The target was a spider (Araneoidea) cyclase, possibly a single domain of it, and the binder was a 122-residue nanobody.

Target sequence: MDAPCHFAKGRWTVDQIPLNHLVAPAAVIDITKKAELDRDALVQIEDLQNWEMITGHTLNGTIIMIRSGWGRRWPNRESYTGTADYDPTKLHFPGMSKEAAQWLVDKRQIYGVGIDTLSVDNGVSQDFPTHRILYDKNIFGLENVANMEKLPIYGTTLYVMPMKVGKASGAPTRIMATYPKHLPFYWGK

Starting nanobody: QVQLQESGGGLVQAGGSLRLSCAVSGSISSFTSMDWYRQAPGKQRELVASLAHFFKAMYADSVKGRFTITRDNAKNTVYLQMNSLKPEDTAVYYCHAAAYRLGWWVKPEDYWGQGTQVTVSS

The two are predicted to dock like this:
Amino acid sequence: MDAPCHFAKGRWTVDQIPLNHLVAPAAVIDITKKAELDRDALVQIEDLQNWEMITGHTLNGTIIMIRSGWGRRWPNRESYTGTADYDPTKLHFPGMSKEAAQWLVDKRQIYGVGIDTLSVDNGVSQDFPTHRILYDKNIFGLENVANMEKLPIYGTTLYVMPMKVGKASGAPTRIMATYPKHLPFYWGK
Amino acid sequence: QVQLQESGGGLVQAGGSLRLSCAVSGSISSFTSMDWYRQAPGKQRELVASLAHFFKAMYADSVKGRFTITRDNAKNTVYLQMNSLKPEDTAVYYCHAAAYRLGWWVKPEDYWGQGTQVTVSS
Repeated sequence: MDAPCHFAKGRWTVDQIPLNHLVAPAAVIDITKKAELDRDALVQIEDLQNWEMITGHTLNGTIIMIRSGWGRRWPNRESYTGTADYDPTKLHFPGMSKEAAQWLVDKRQIYGVGIDTLSVDNGVSQDFPTHRILYDKNIFGLENVANMEKLPIYGTTLYVMPMKVGKASGAPTRIMATYPKHLPFYWGK
Repeated sequence: QVQLQESGGGLVQAGGSLRLSCAVSGSISSFTSMDWYRQAPGKQRELVASLAHFFKAMYADSVKGRFTITRDNAKNTVYLQMNSLKPEDTAVYYCHAAAYRLGWWVKPEDYWGQGTQVTVSS
């Protein structure tokens, strides 16, 4: 977890994030097709609006969870980072556009953004505009999120459980997700 | 239920053109995406072009600038215009659509056509 203060001085530390922001519905924004065609793909405003149209629900009061399909690459560092070396100018992976981040802070009220890549900004980003926009508004970040492929696009409640470290700018985080599954076939015998 | 029917495949010389059609039984406006995939012999099926509802068309790098995906709402049909065809474009081309079932958000239902063969001779 990246706390808002990680890029925005004077913003929330990990221990200052309200509990009602850490237990919230997930809105899963699925860009797996876009990311299959473009390793530098960005969540755009249209992806966010499409989620609201398809589900009939608002993004307000949610944690945005970006599913790029990158989690499948994790066993291979080169595949996951887009490069065989440690040069940050050669990173390639999906993220969220600054325009989408700005739209979220201007037009919605969200609690956090999670992604199944190294960063909420894409790998080619130099100045991390999405980090700055979100964290300036006390919106926390979740990076390297595993098991995104298991989540429905709507109906998940997330329980984000960072280690409570006083005045920390980031923490190791356990994430639990609950969502309705098929009604269990119960033989209420 | 929903059926996808491809047509327009065939044999064409390199540099030629073909237009694939995918006729949809049912309303195409209920889908979250309409896509074209292809599978060459001995290879995995790959996404070629995608037209998501309200999104612009997206293409694989190998076909960008040569292929165009379009939709005709009046005919419930999606097209793939393939220009400047190359021997490496030889494959079975599949129409694909995805839609969420009302009340079930875990995974979209996938609908596949039977495929149409495209063969590009050198």

The site combined helical residues, including the target's Lys33, Lys34, Leu37 and Asn50 through Thr55, with loops around Ile153 and Pro180. Numbering is sequential along each chain and follows no antibody scheme. All structures and binding outcomes here were computed, not measured. Mutations were made only in the nanobody, each time on the running best.

## Variant 1

Asp35 to Trp replaced a CDR1 residue that formed a salt bridge with the target's Lys33, and Tyr100 to Asp replaced a CDR3 ring resting on the target's Ile153. The pair was predicted to destabilize the complex. No reliable pose emerged, but removing a charge partner and putting a carboxylate beside a hydrophobic side chain could each have been costly.

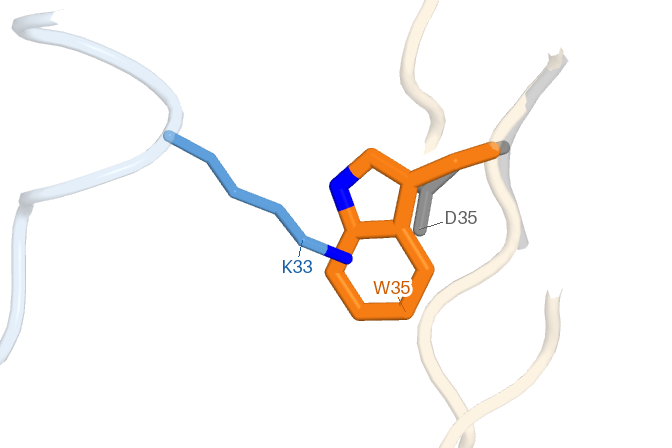
Asp35 to Trp near the target's Lys33, overlaid on the earlier pose, with the old side chain gray, the new one orange and the target blue. In every panel, a dashed line is a polar contact in that particular model; some don't hold up in repeat predictions, and the text doesn't count them.

## Variant 2

His53 to Met changed a CDR2 residue that only grazed the target's Asn50. The mutation was predicted to be neutral and was not kept. Methionine brushed the target's Asn50 and Ile54, probably too lightly to matter.

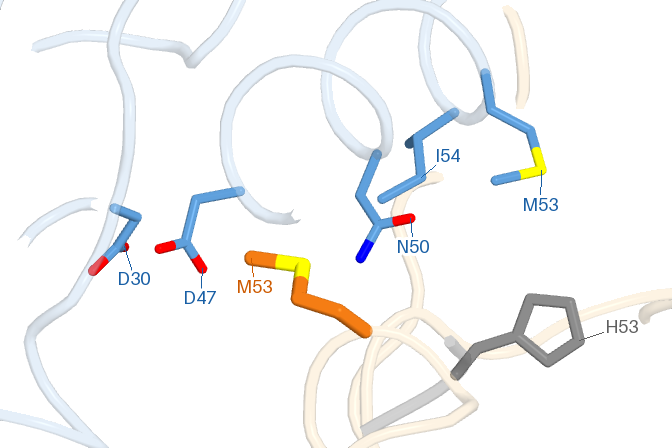
His53 to Met near the target's Asn50, Met53 and Ile54.

## Variant 3

Ser33 to Arg, Phe54 to Pro, Tyr59 to Phe and Tyr100 to Val came together. On the target, the serine had hydrogen-bonded to Lys33, the phenylalanine had skimmed Asn50, and the tyrosines had respectively brushed Leu37 and leaned on Ile153. Computed binding went down. The placement was uncertain, so repulsion between the new arginine and the target's Lys33 was only one possible cause.

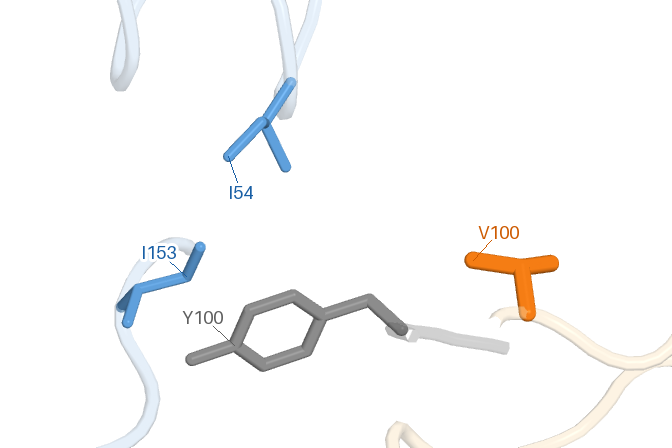
Tyr100 to Val, overlaid on the earlier pose, with the target's Ile54 and Ile153.

## Variant 4

Thr32 to Tyr in CDR1 accompanied Leu102 to Arg, Val106 to Ile and Lys107 to Phe in CDR3. The threonine had touched the target's Ile54 and the valine its Pro152, while the other two had no steady partner. The calculation favored this variant, which became the running best.

The pose shifted. Tyr32 stayed on the target's Ile54, and Arg102 hydrogen-bonded to the backbone of the target's Met53 and Ile54, at a helix end where free carbonyls suit a positive group. Ile106 lay against the target's Thr55, Ile153 and Tyr154, pairing backbones with the last two, while Phe107 covered its Leu151, Pro152 and Tyr179. Better hydrophobic coverage plausibly helped, though no mutation could be credited individually.

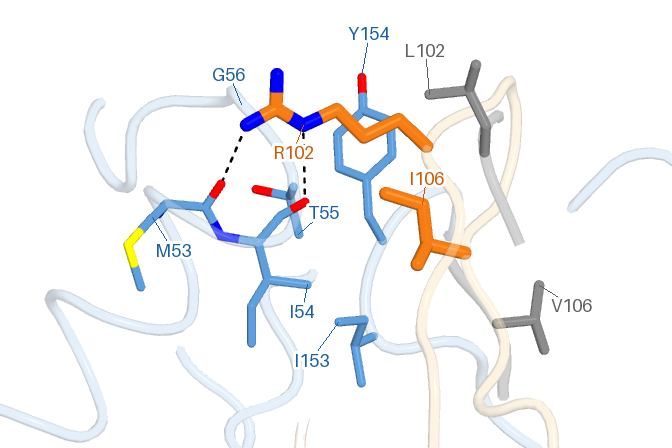
Val106 to Ile and Leu102 to Arg, the old binder overlaid on the new pose, with the target's Met53 to Gly56, Ile153 and Tyr154.

## Variant 5

Ser33 to Thr and Ala98 to Ile both lay by the target's Lys33, which the serine had hydrogen-bonded and the alanine had scarcely reached. They were computed to be favorable and were carried forward. Both new side chains pressed against that lysine, suggesting that shielding its long carbon chain outweighed the lost hydrogen bond.

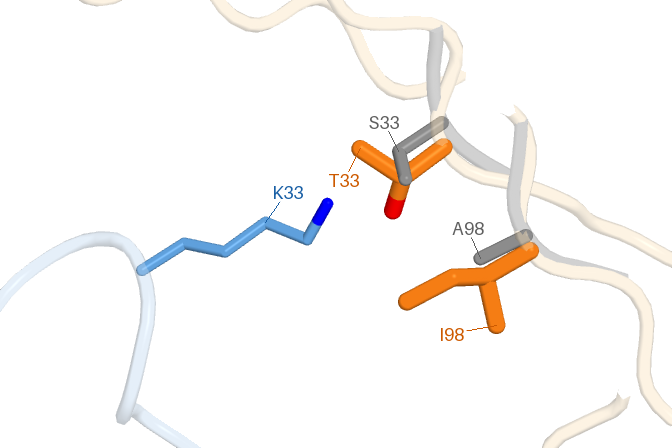
Ser33 to Thr and Ala98 to Ile around the target's Lys33.

## Variant 6

This variant combined Phe31 to Ile, Tyr59 to Met and Arg102 to Asn. The phenylalanine had no lasting contact, the tyrosine grazed the target's Leu37, and the arginine bonded to the backbone of its Met53 and Ile54. The set was predicted to be strongly deleterious, and no dependable pose was found. Short, uncharged asparagine probably could not replace the arginine, although the other mutations may have contributed.

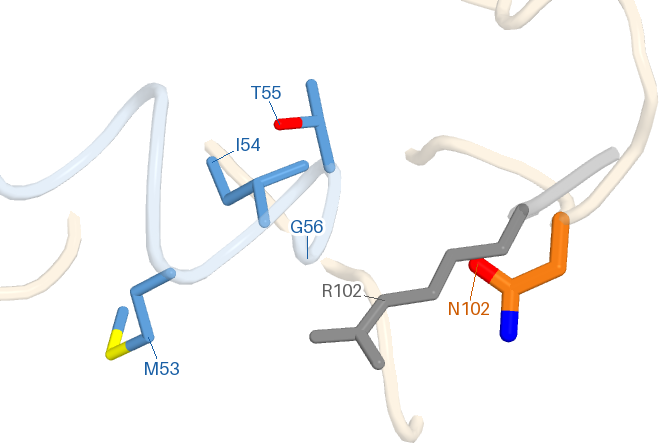
Arg102 to Asn beside the target's Met53, Ile54, Thr55 and Gly56.

## Variant 7

The mutations were Asp35 to Tyr, Phe54 to Ile, His96 to Trp and Gly103 to Phe. The aspartate and histidine had both bonded to the target's Lys33, the glycine had skimmed its Tyr154, and the phenylalanine had no regular partner. Computed binding fell sharply. The nanobody could not be placed with confidence, but swapping the lysine's polar partners for bulky rings was a likely cause.

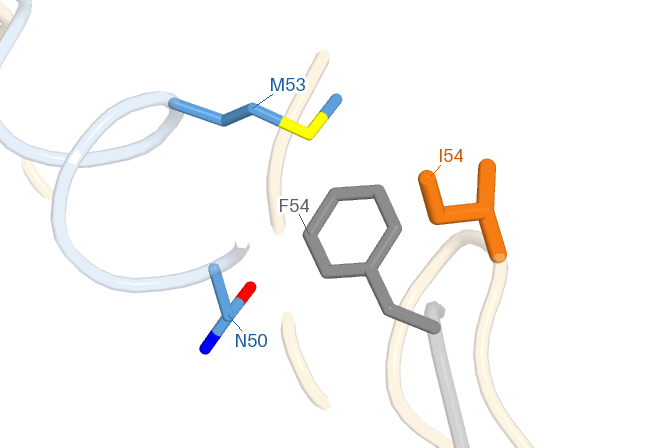
Phe54 to Ile near the target's Asn50 and Met53.

## Variant 8

Trp104 to Pro altered a CDR3 residue in only faint contact with the target's Tyr154 and Gly155. It was predicted to stabilize the complex and joined the running best. Proline touched those residues just as lightly, but the nanobody's Trp105 gained the target's Gly155 and Thr178, and its Tyr32 gained the target's Asn50. The effect was probably indirect, perhaps through a stiffer loop.

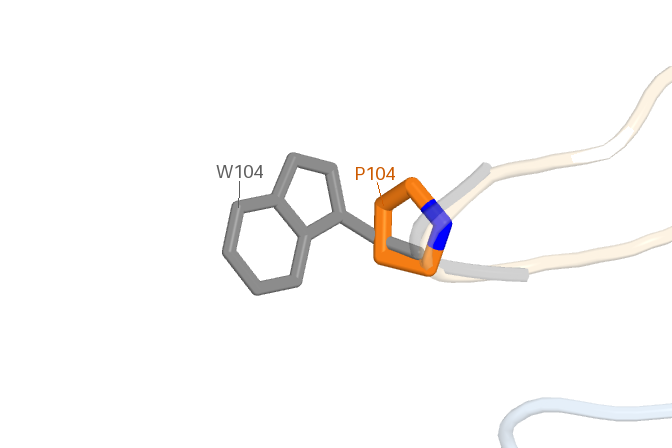
Trp104 to Pro, with no target residue close enough to be drawn.

## Variant 9

Trp105 to Val shrank a side chain spread over the target's Pro152, Gly155, Thr178, Tyr179 and Pro180. Computed binding stayed about level, and the running best was unchanged. Valine retained only the two prolines, and some contacts elsewhere faded, so the large ring's extra reach apparently added little.

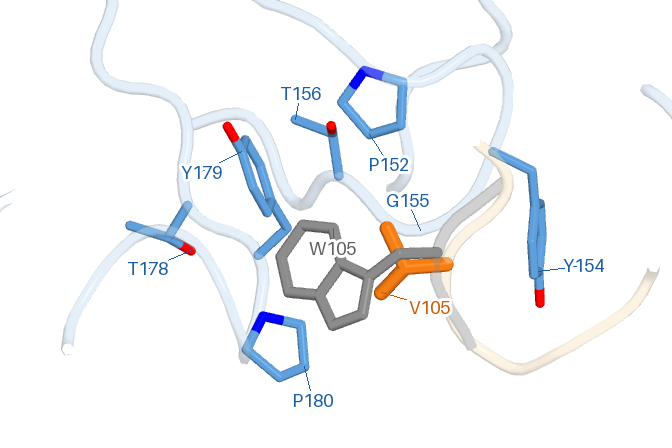
Trp105 to Val among target residues including Pro152, Tyr179 and Pro180.

## Variant 10

Asp35 to Leu was combined with Tyr59 to Arg and Pro104 to Ile. The aspartate had paired with the target's Lys33, while the tyrosine had brushed its Leu37 and the proline its Tyr154 and Gly155. The calculation disfavored the combination. Leucine still touched the lysine but could form no salt bridge, the other two remained peripheral, and the nanobody's Tyr32 and Thr33 lost contacts. Losing either the charge or the proline's rigidity could explain this.

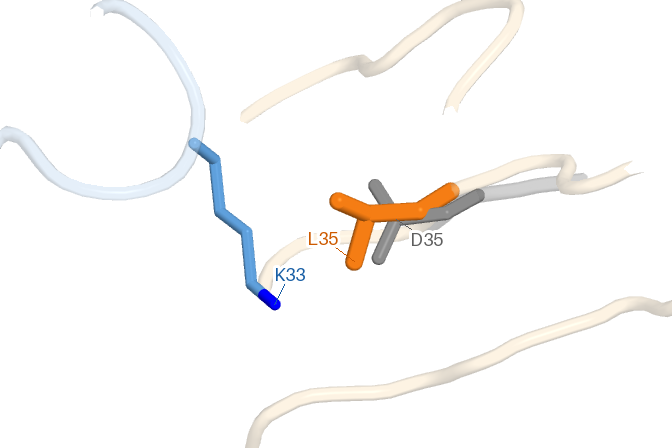
Asp35 to Leu next to the target's Lys33.

## Variant 11

Phe55 to Arg replaced a CDR2 ring lying against the target's Glu46 and Asp47. The predicted effect was neutral, and the mutation was left out. Arginine formed a salt bridge with the target's Asp47, which seemingly just compensated for the lost packing.

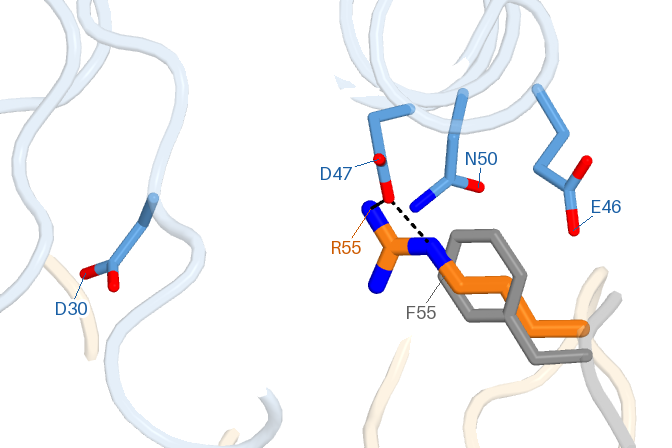
Phe55 to Arg with the target's Asp30, Glu46, Asp47 and Asn50.

## Variant 12

Ala52 to Ile, His53 to Met and Trp105 to Val were made together. Neither alanine nor histidine had a steady contact, while the tryptophan spanned the target's loops around Pro152 and Pro180. Computed binding went up, and all three were kept.

Ile52 settled against the target's Lys34, the new methionine packed against its Asn50 and hydrogen-bonded to it through the backbone, and Val105 held both target prolines. The methionine and valine had each been predicted neutral alone, hinting at Ile52 or a joint effect, but Ile52 was never tested separately.

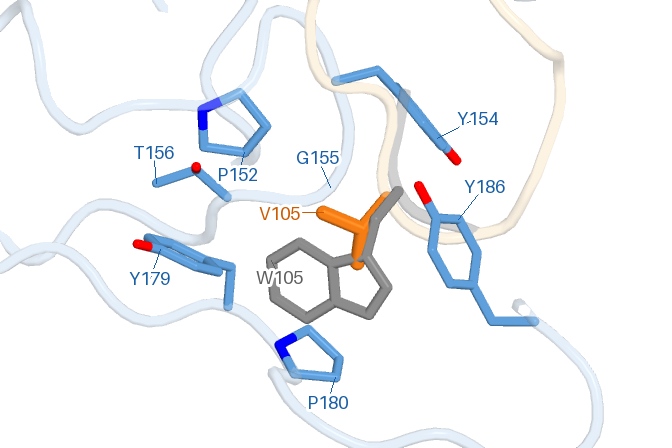
Trp105 to Val with target residues including Pro152, Pro180 and Tyr186.

## Variant 13

Tyr59 to Leu came with Ile106 to Phe and Phe107 to Leu. On the target, the tyrosine had grazed Leu37, the isoleucine had rested on Thr55, Ile153 and Tyr154, and the phenylalanine on Leu151, Pro152 and Tyr179. This was computed to be highly unfavorable.

Phe106 kept the backbone pairing and added the target's Ile54, Leu107 lost the target's Leu151, and Leu59 remained marginal. The nanobody's Ile52, Met58 and Arg102 also lost contacts. A ring at 106 may have nudged the binder out of place, though the contacts did not fully explain so large a drop.

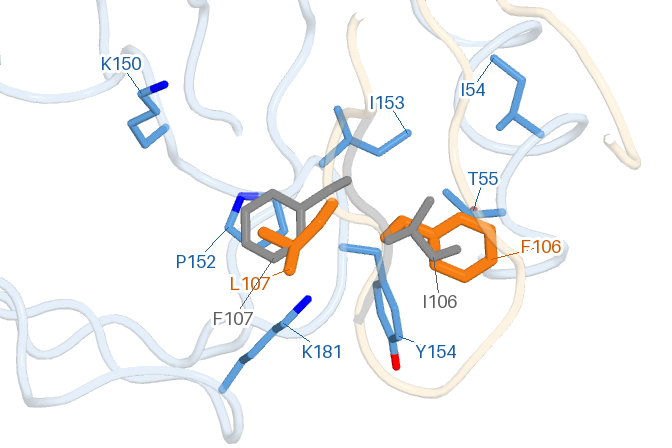
Ile106 to Phe and Phe107 to Leu with target residues including Ile54, Thr55, Pro152 and Ile153.

## Variant 14

Lys56 to Thr and Pro108 to Arg changed residues with no consistent target contact. Computed binding hardly moved, and neither was retained. Thr56 hydrogen-bonded to the target's Glu46, and Arg108 formed a salt bridge with its Asp30 and a hydrogen bond with its Thr32. The arginine also approached the target's positive Lys33, and the nanobody's Ile52 lost its contact, which may have offset these additions.

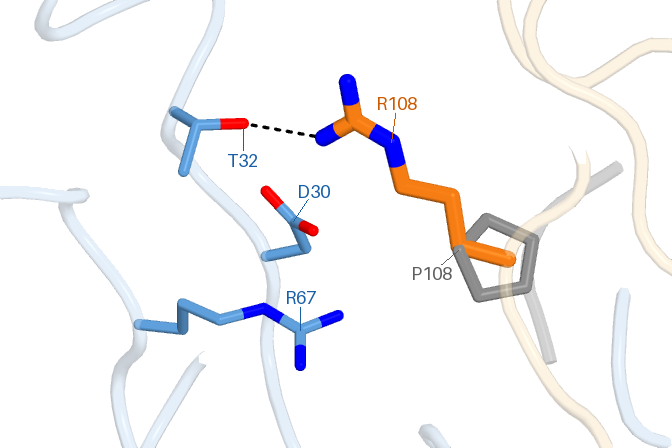
Pro108 to Arg with the target's Asp30, Thr32 and Arg67.

## Variant 15

Met53 to Asn, Phe55 to Val, Ile98 to Thr and Phe107 to Thr all reduced hydrophobic bulk. On the target, the old residues had respectively met Asn50, the Gln44/Glu46/Asp47 patch, Lys33 (lightly) and the Leu151/Pro152/Tyr179 patch. The variant was predicted to be deleterious. Asn53 still bonded to the target's Asn50 and Thr98 stayed marginal, but Val55 lost contact and Thr107 only grazed the target's Pro152. Lost aromatic packing was the likeliest reason.

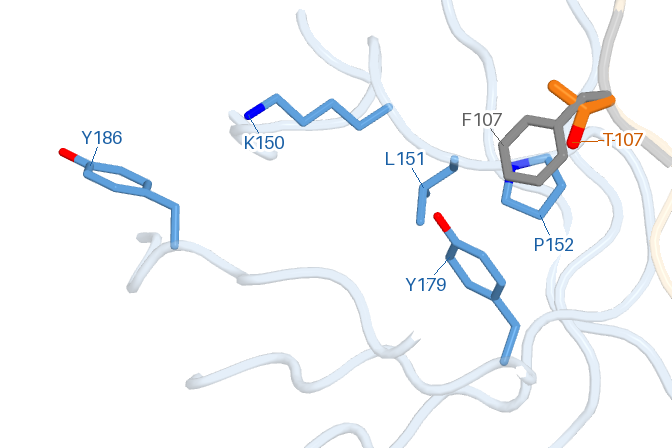
Phe107 to Thr with the target's Lys150, Leu151, Pro152, Tyr179 and Tyr186.

## The resulting design

Variant 12 was the overall best, with a confidently modelled interface and predicted binding far above that of the start. It carried the mutations of variants 4, 5, 8 and 12.

Final nanobody: QVQLQESGGGLVQAGGSLRLSCAVSGSISSFYTMDWYRQAPGKQRELVASLIMFFKAMYADSVKGRFTITRDNAKNTVYLQMNSLKPEDTAVYYCHAIAYRRGPVIFPEDYWGQGTQVTVSS

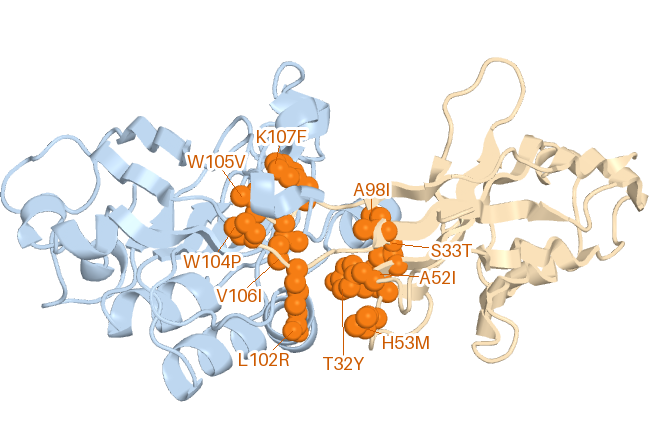
The final complex, with the target pale blue, the nanobody pale orange and side chains differing from the start shown as orange spheres.

## What the predictions favored

The predictions favored polar partners for the target's Lys33, supplied by the nanobody's Asp35, Tyr37 and His96, with hydrophobic residues nearby (Leu47, Ile52 and Met58) covering the target's Lys33, Lys34 and Leu37. Around the target's Ile54, they favored nanobody rings at 32 and 100, and a long, positive Arg102 reaching the helix backbone.

Against the target's loops, the preferred CDR3 had proline at 104, a branched, backbone-pairing Ile106 and an aromatic Phe107. Valine sufficed at 105, and nanobody position 55 accepted either a ring or arginine.

Every variant that replaced the nanobody's Asp35, Tyr100, Arg102 or Phe107 was disfavored, though always alongside other mutations, so these are the changes to avoid first. Added salt bridges at 55 and 108 brought no predicted gain.